The target is a TetR/AcrR family transcriptional regulator from Streptomyces. The site is a largely helical surface near its N-terminus, together with a later helical segment, and it mixes hydrophobic side chains, charged groups and a glycine-rich stretch.

Target sequence: MLGVAGGARAGIGKGTVFRHFPTKEDLFAAIISEEIDGLVTVGRQQADQADADAALLQFMSAGVELYANNRALAEALRMVSDVRHPEIQAGQEQLIATAESLARRAQRDGSLRADLNGQDVMLLICGVYYTAAPLLAADPSAWRRYLRLTFDGMCATGTGPLPPALVHNSLLPTIR

The starting binder has 63 residues and three helices: SNLRKKIIRVARKGLDEGLEELREALEEAGDEEESEEIYEEAKAEAEEALDELIEAVYEMAGV

Computed backbone of the complex, before any changes:
Amino acid sequence: MLGVAGGARAGIGKGTVFRHFPTKEDLFAAIISEEIDGLVTVGRQQADQADADAALLQFMSAGVELYANNRALAEALRMVSDVRHPEIQAGQEQLIATAESLARRAQRDGSLRADLNGQDVMLLICGVYYTAAPLLAADPSAWRRYLRLTFDGMCATGTGPLPPALVHNSLLPTIR
Amino acid sequence: SNLRKKIIRVARKGLDEGLEELREALEEAGDEEESEEIYEEAKAEAEEALDELIEAVYEMAGV
Repeated sequence: MLGVAGGARAGIGKGTVFRHFPTKEDLFAAIISEEIDGLVTVGRQQADQADADAALLQFMSAGVELYANNRALAEALRMVSDVRHPEIQAGQEQLIATAESLARRAQRDGSLRADLNGQDVMLLICGVYYTAAPLLAADPSAWRRYLRLTFDGMCATGTGPLPPALVHNSLLPTIR
Repeated sequence: SNLRKKIIRVARKGLDEGLEELREALEEAGDEEESEEIYEEAKAEAEEALDELIEAVYEMAGV
């Protein structure tokens, strides 16, 4: 008998929900974490792709598509600019590591600029999305043009060196 | 509405896990008829609470 004097039975159902999702922010964080995990999985699956450039491009495409298909999620991430949830932080670190692995592979093949890192890749994914965002209502695929331009620039030959990367490369970008 | 479907799916998965734990605890407590009544009442309450939580997340996410 689980404490079932009249009013004691009321609240068992609410307690069940609360233990899983103490706040609405916790449910939202679970959704973000799931999306991040999905993108990490996409990136890890690209390890089987023999063409390192295609592997990186497919990962970046999946990343931009995630933002483009989840505009409300992108806006909500702006509202929670200091992501305090440990699972989200862990997932972001995994994304950077996955991007780093794909970039290093393309660099070993000689096709990608040597002076890019995993954080640069994640920043450029965000950059492509926000560049195309004003166009997406009229053309949901508009981001593909800017991804192509960006990727070509990442693979360009004969270009000068980049300014040094930021000292703190473990952070994911938060864009207003 | 892709985000709305994801919210429902994640929320439902968490609730289903919690309700499964509740059912298991009630079955260990012994009285089968009383346990089933408690479970059904808790399930109905939990689904209502989850709907309220989902609506709050829709509002926060702007969907």

All structures and outcomes here are computed, so every effect on binding is a prediction and not a measurement. Mutations are always in the binder, and each variant is compared with its parent, the best design up to that point.

Variant 1 combines L3Q, K6H and L19I, and ranks far lower than the starting design. No reliable pose is obtained. In the parent, binder Leu3 packs on target Ala72 and Leu73, while binder Lys6 forms a salt bridge with target Glu35 and a hydrogen bond to Asn70. Polar glutamine and a shorter, mostly neutral histidine plausibly weaken these contacts. Binder Leu19 only grazes target Thr16.

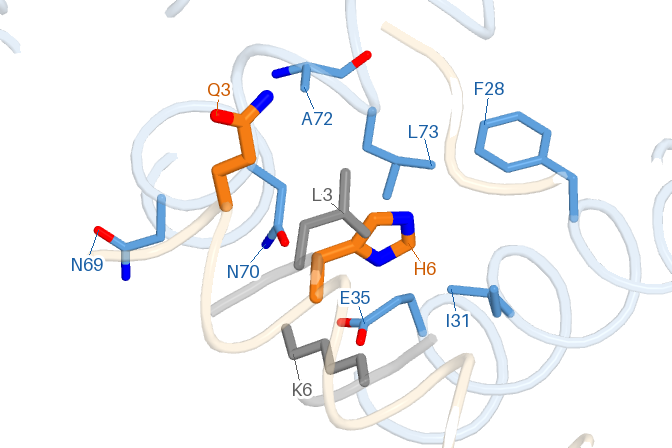
L3Q and K6H laid onto the parent's pose near target Glu35, Asn70, Ala72 and Leu73, with old side chains gray, new ones orange and target residues blue. Dashes in these pictures mark polar contacts in a single prediction; the text counts only contacts that most of the models share.

Variant 2 carries E17S, E37D and E41Y. Predicted affinity decreases sharply, and the binder cannot be placed with confidence. Binder Glu37 and Glu41 both form salt bridges with target Arg9 in the parent, so shortening one acid and replacing the other with tyrosine may undo this pairing. Binder Glu17 has only marginal contact with target His20.

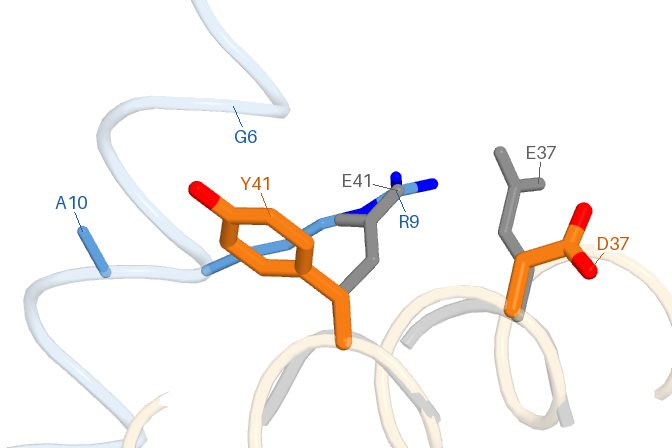
E41Y and E37D beside target Gly6, Arg9 and Ala10.

With E45A and L53I, variant 3 is far inferior by the score, and its pose is uncertain. Binder Glu45 normally hydrogen-bonds to the backbone of target Gly11, Ile12 and Gly13, which an alanine side chain cannot do. Binder Leu53 lies against target Phe21, Lys24 and Leu27, where a β-branched isoleucine may fit differently. Either change could account for the decrease.

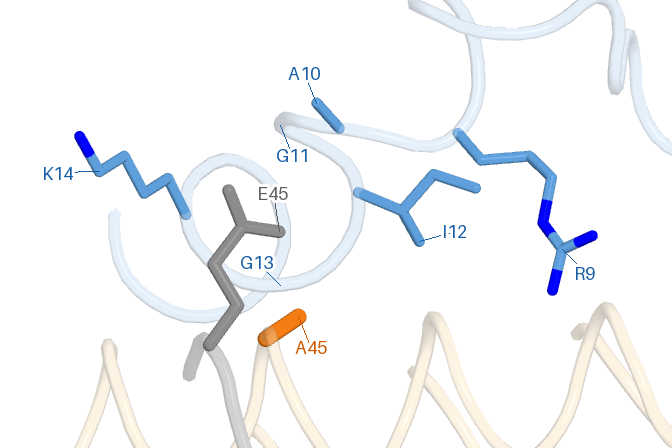
E45A laid onto the parent's pose near target Gly11, Ile12, Gly13 and Lys14.

Variant 4 introduces G18D and L22Y, and ranks higher. In helix 2, binder Gly18 hardly reaches the target, whereas Asp18 packs on target Thr16 and hydrogen-bonds to His20. Binder Tyr22 keeps the contact that leucine made with target Ile12, although binder Ala42 loses its own contact there. The new polar interaction is a plausible source of the gain, but the two mutations are not separated. This variant becomes the parent.

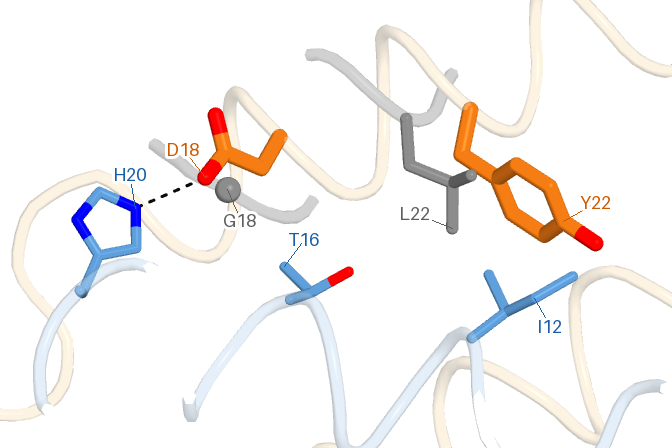
G18D and L22Y with target Ile12, Thr16 and His20.

L3T and D18S, in variant 5, bring a large decrease in predicted affinity. The model yields no dependable complex. Threonine offers less hydrophobic surface than binder Leu3, which rests on target Ala72 in this parent. Serine is shorter than binder Asp18 and uncharged, so it may not sustain the contacts with target Thr16 and His20.

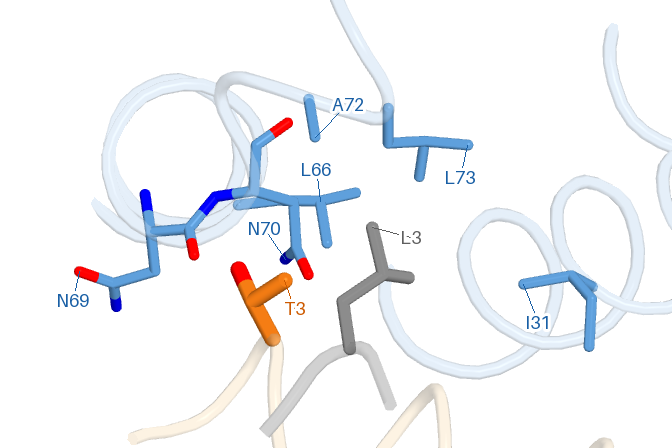
L3T laid onto the parent's pose near target Asn70, Ala72 and Leu73.

Variant 6 pairs I7F with A11V and ranks far lower, with no well-defined binding mode. In the parent's helix 1, Ile7 packs on target Ile31 and Ala11 on target Leu27. Both replacements remain hydrophobic but are larger, which suggests that this face has little room for extra bulk at one or both positions.

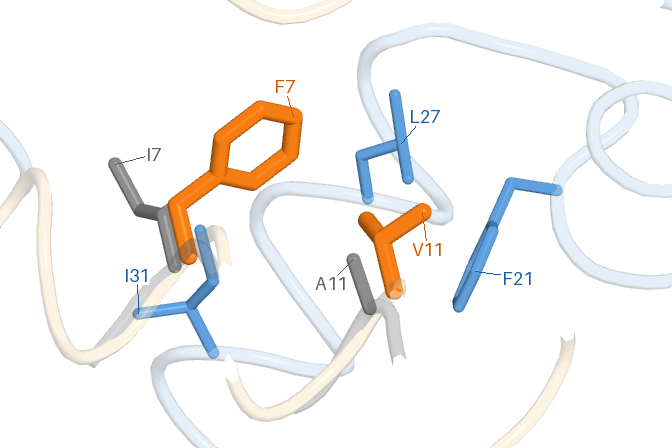
A11V and I7F facing target Phe21, Leu27 and Ile31.

Variant 7, carrying I7L and E34I, is much inferior by the score. Its placement is again unreliable. Leucine preserves the size of binder Ile7 but changes the shape presented to target Ile31. E34I removes the salt bridge that binder Glu34 makes with target Arg9 in this parent, so the result cannot be assigned to shape alone.

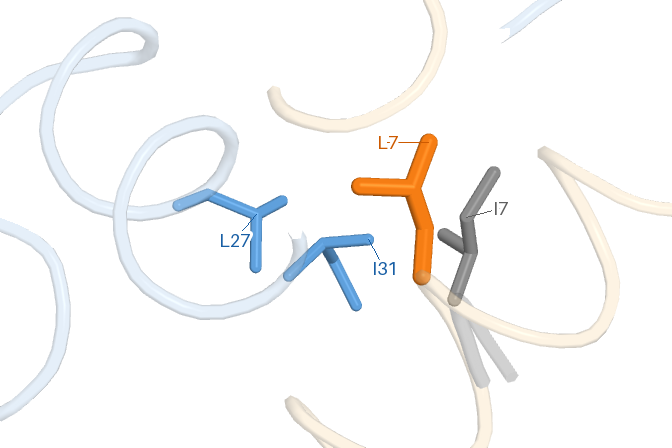
I7L next to target Leu27 and Ile31.

For variant 8, with R9K, V10F and A61R, predicted affinity decreases greatly and no pose is trustworthy. Binder Val10 sits among target Leu27, Ala30 and Ile31, where phenylalanine may be too large. Binder Ala61 lies at the edge of the hydrophobic patch of target Phe28, Ala72, Leu73 and Ala76, an unpromising setting for arginine. Lysine keeps the charge of binder Arg9 but may pair differently with target Glu34.

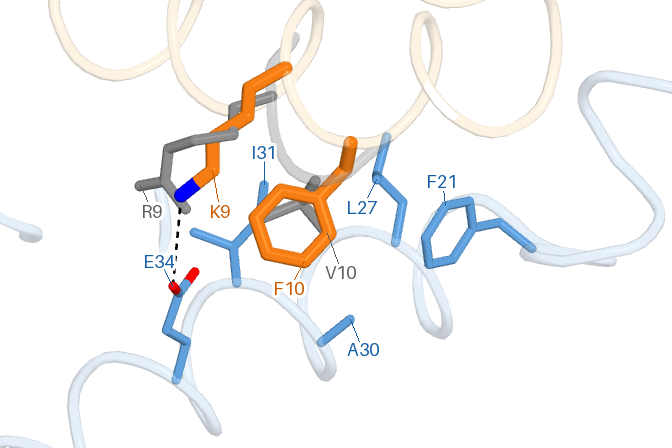
V10F and R9K near target Leu27, Ala30, Ile31 and Glu34.

Variant 9 combines V10I, A56E and A61V, and is superior by the score. Binder Val61 packs on target Phe28 and Ala76, which alanine only brushed. Binder Ile10 retains target Ile31 and exchanges Leu27 and Ala30 for packing on Glu34. Binder Glu56 packs on target Lys24 as alanine did, without a salt bridge. Modest hydrophobic enlargement may improve the fit, though no mutation is isolated. All three are carried into the new parent.

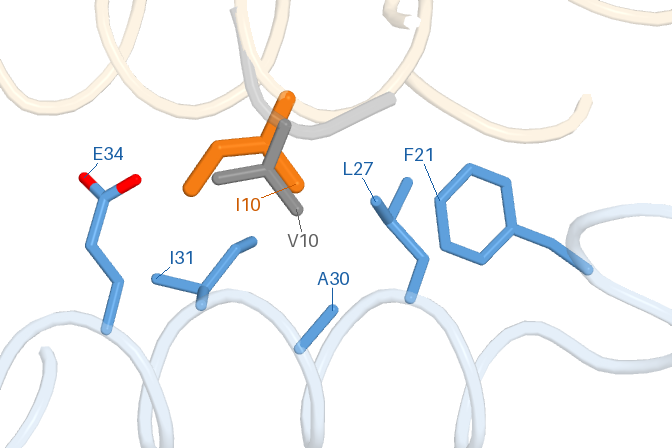
V10I among target Leu27, Ala30, Ile31 and Glu34.

A11F, L15A and I38F make up variant 10, which ranks far lower. The complex is not confidently predicted. An aromatic ring in place of binder Ala11 may crowd target Leu27, while trimming binder Leu15 probably gives up its packing on target Thr16. The effect of replacing binder Ile38, which rests on target Arg9, cannot be distinguished.

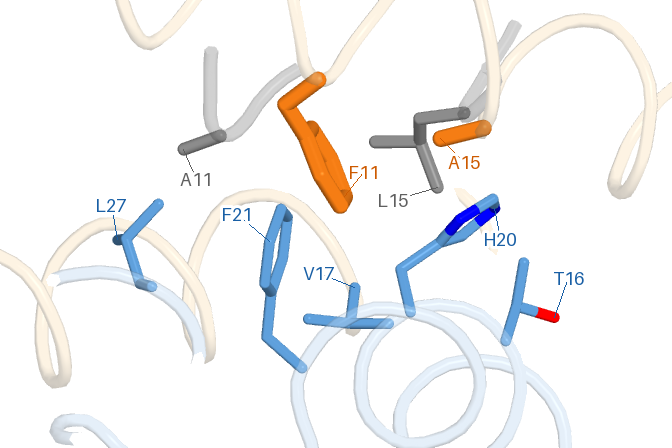
A11F and L15A laid onto the parent's pose near target Thr16, His20 and Leu27.

Variant 11 carries K13A and I38L, and predicted affinity is essentially unchanged. Binder position 13, in a loop, only skims target His20 as either residue. Binder Leu38 has less contact with target Arg9 than isoleucine had, and binder Ala42 regains target Ile12. Both positions appear to have some latitude. The parent is retained.

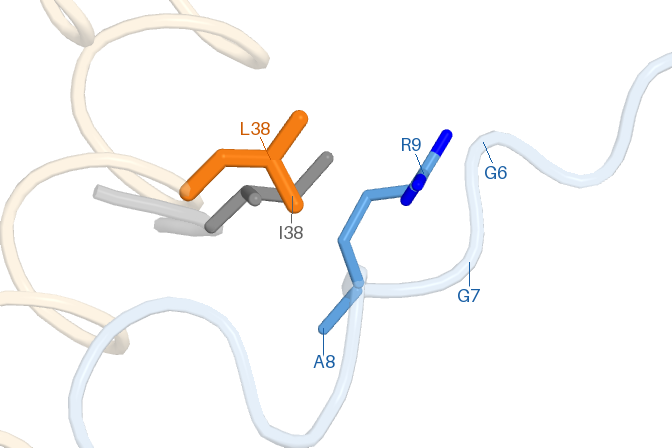
I38L beside target Gly6, Gly7, Ala8 and Arg9.

Variant 12, with I10V, L50E and E56R, is far inferior by the score and lacks a credible pose. L50E puts a charge where binder Leu50 packs on target Val17, and E56R places a positive side chain beside target Lys24. Both are chemically unfavorable. I10V also shortens the contact to target Ile31 and Glu34 by a carbon, although valine supported a pose in earlier parents.

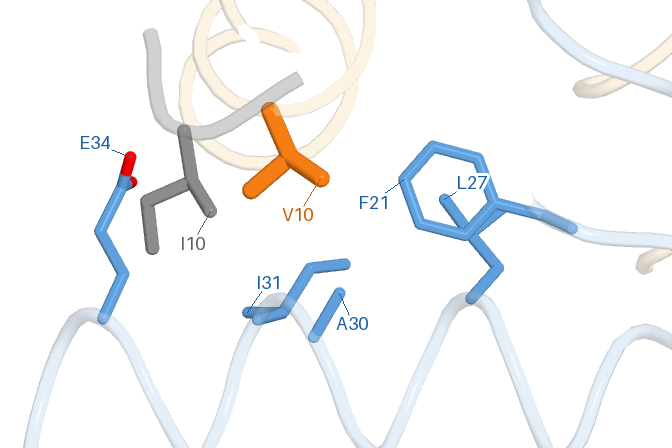
I10V near target Leu27, Ala30, Ile31 and Glu34.

G14L and M60K give variant 13 a much lower rank, and its position on the target is unresolved. Binder Met60 packs on target Lys24, Phe28 and Val80, so lysine would bring a positive charge into a largely hydrophobic site beside another lysine. Binder Gly14 makes little contact with target His20, but its loop may need glycine's backbone flexibility.

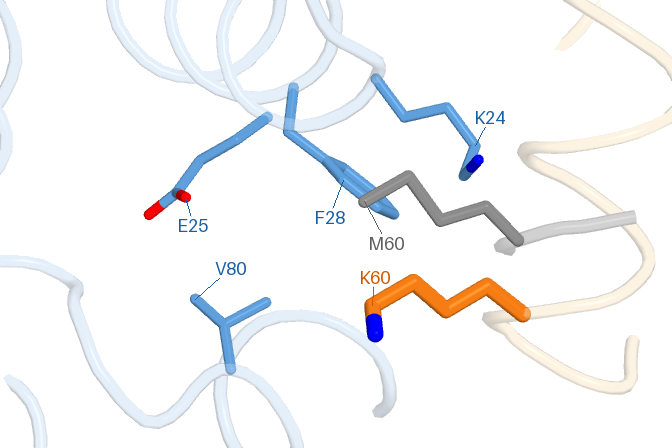
M60K with target Lys24, Glu25, Phe28 and Val80.

Variant 14 introduces D18E and I38Y, and ranks about level with the parent, which is kept. In this parent, binder Asp18 forms a salt bridge with target Arg19 as well as contacting Thr16 and His20. Glutamate preserves these interactions and adds packing on His20, suggesting that either acid serves. Binder Tyr38 still packs on target Arg9. Elsewhere, binder Ala42 gains target Ile12 and binder Glu45 loses target Lys14.

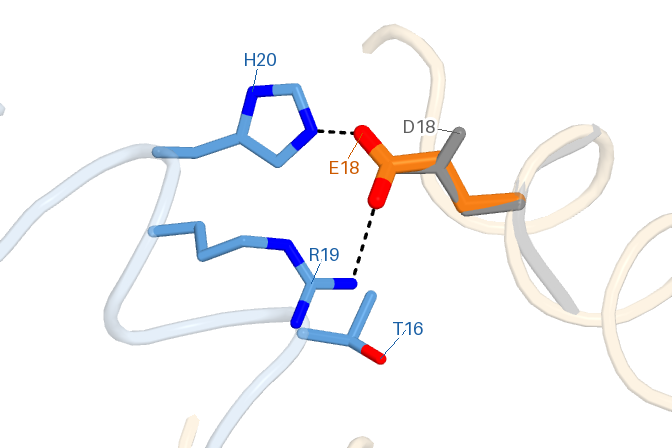
D18E with target Thr16, Arg19 and His20.

In variant 15, L19V and V61N decrease predicted affinity by a wide margin. No convincing pose emerges. Asparagine puts a polar amide where binder Val61 meets target Phe28 and Ala76, a likely cost. Binder Leu19 has no consistent target contact, though valine could affect the stability of helix 2.

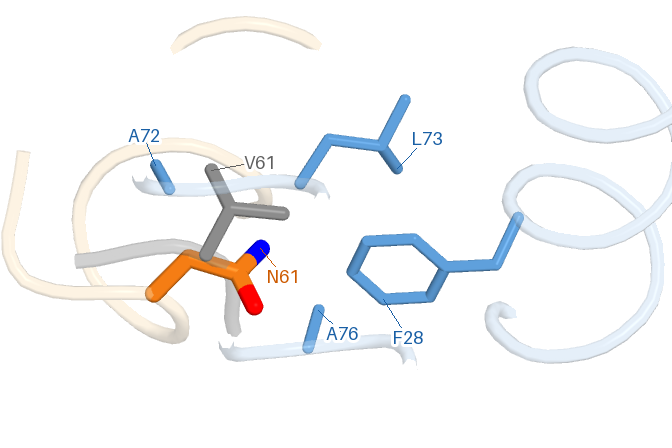
V61N facing target Phe28, Ala72, Leu73 and Ala76.

Variant 16 pairs K6Q with I10V and is far inferior by the score, although a pose is retained. Binder Gln6 packs on target Ile31 and Glu35, but a hydrogen bond to Glu35 replaces lysine's salt bridge. Binder Val10 contacts target Ala30, Ile31 and Glu34, and binder Lys13 gains a salt bridge with that glutamate. Losing the charge at position 6 may contribute, but the contacts do not fully explain so large a decrease.

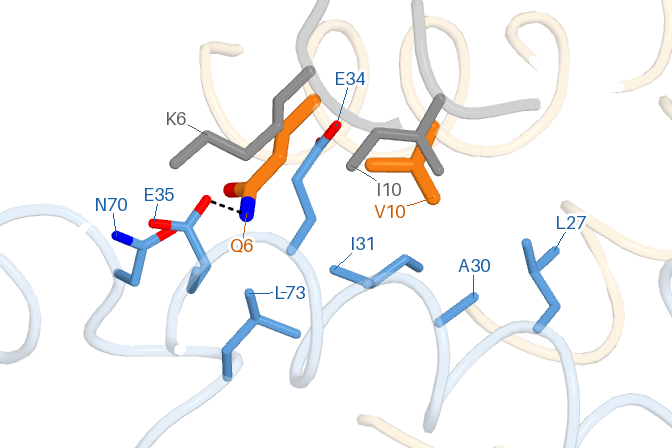
I10V and K6Q near target Ala30, Ile31, Glu34 and Glu35.

Variant 17 combines L3F, A11E and V61S. It ranks far lower, and the modeled placement is doubtful. Glutamate brings a charge to the contact between binder Ala11 and target Leu27, and serine removes hydrophobic surface facing target Phe28 and Ala76. Phenylalanine may also fit target Leu73 less well than binder Leu3 does.

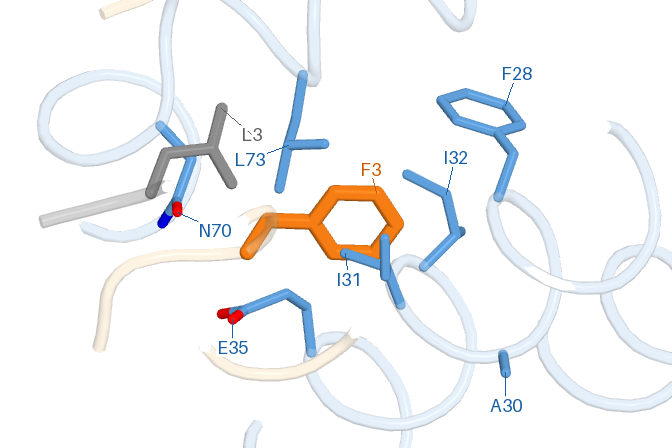
L3F laid onto the parent's pose near target Ile31, Asn70 and Leu73.

With L3R and I38V, variant 18 shows a large decrease in predicted affinity. Binder Arg3 hydrogen-bonds to target Asn70 instead of packing on Leu73, while binder Val38 still packs on target Arg9. Helix 3 contacts also shift: binder Val57 loses target Lys24, and binder Val61 gains Ala72 but loses Ala76. Since position 38 accepts leucine and tyrosine, L3R is the likelier cause, though it is not tested alone.

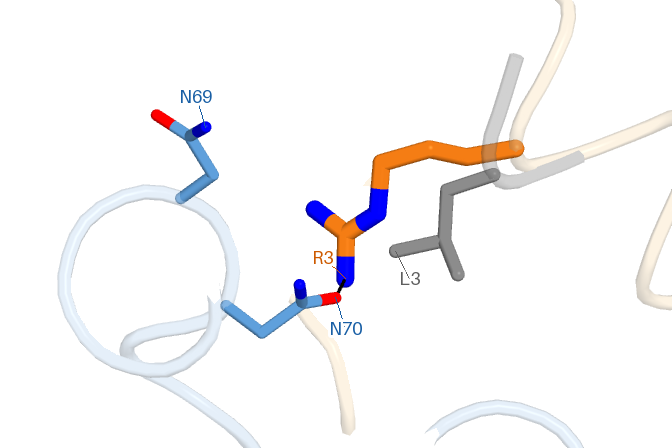
L3R near target Asn69 and Asn70, with the parent laid onto the new pose.

The best design overall is variant 9, which carries V10I, G18D, L22Y, A56E and A61V. It ranks far higher than the starting design, and its interface is predicted with confidence.

Final sequence: SNLRKKIIRIARKGLDEDLEEYREALEEAGDEEESEEIYEEAKAEAEEALDELIEEVYEMVGV

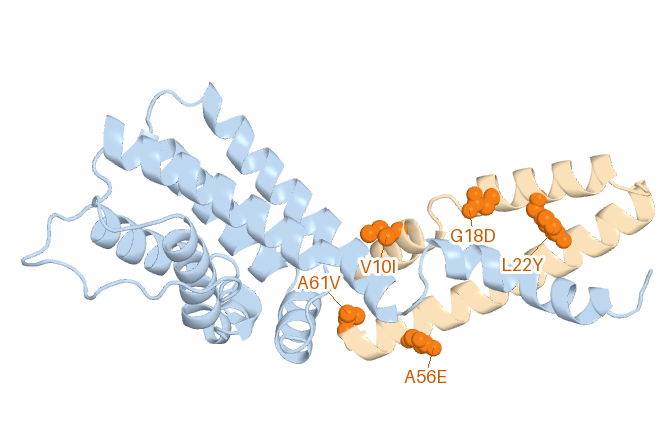
The final complex, with the target pale blue, the binder pale orange and side chains that differ from the start as orange spheres.

The predictions favor a closely fitted hydrophobic face, with the caveat that every variant changes several positions together. On helix 1, binder Leu3 covers target Leu73, Ile7 and Ile10 cover Ile31, and a small Ala11 faces Leu27. On helix 3, binder Leu50 meets target Val17, Leu53 and Val57 meet Lys24 and Leu27, and Met60 and Val61 meet Phe28. On helix 2, binder Leu15 and Tyr22 pack on target Thr16 and Ile12, respectively.

Around this face, the models favor basic residues at binder positions 6 and 9 for target Glu35 and Glu34, an acid at 18 for target Arg19 and His20, and glutamate at 45 for the backbone of target Ile12 and Gly13. Binder positions 13 and 38 appear more permissive. The predictions argue against aromatic rings at binder positions 3, 7, 10 and 11, against polar or charged side chains at 3, 11, 50, 60 and 61, and against removing the charged partners of the target's exposed side chains.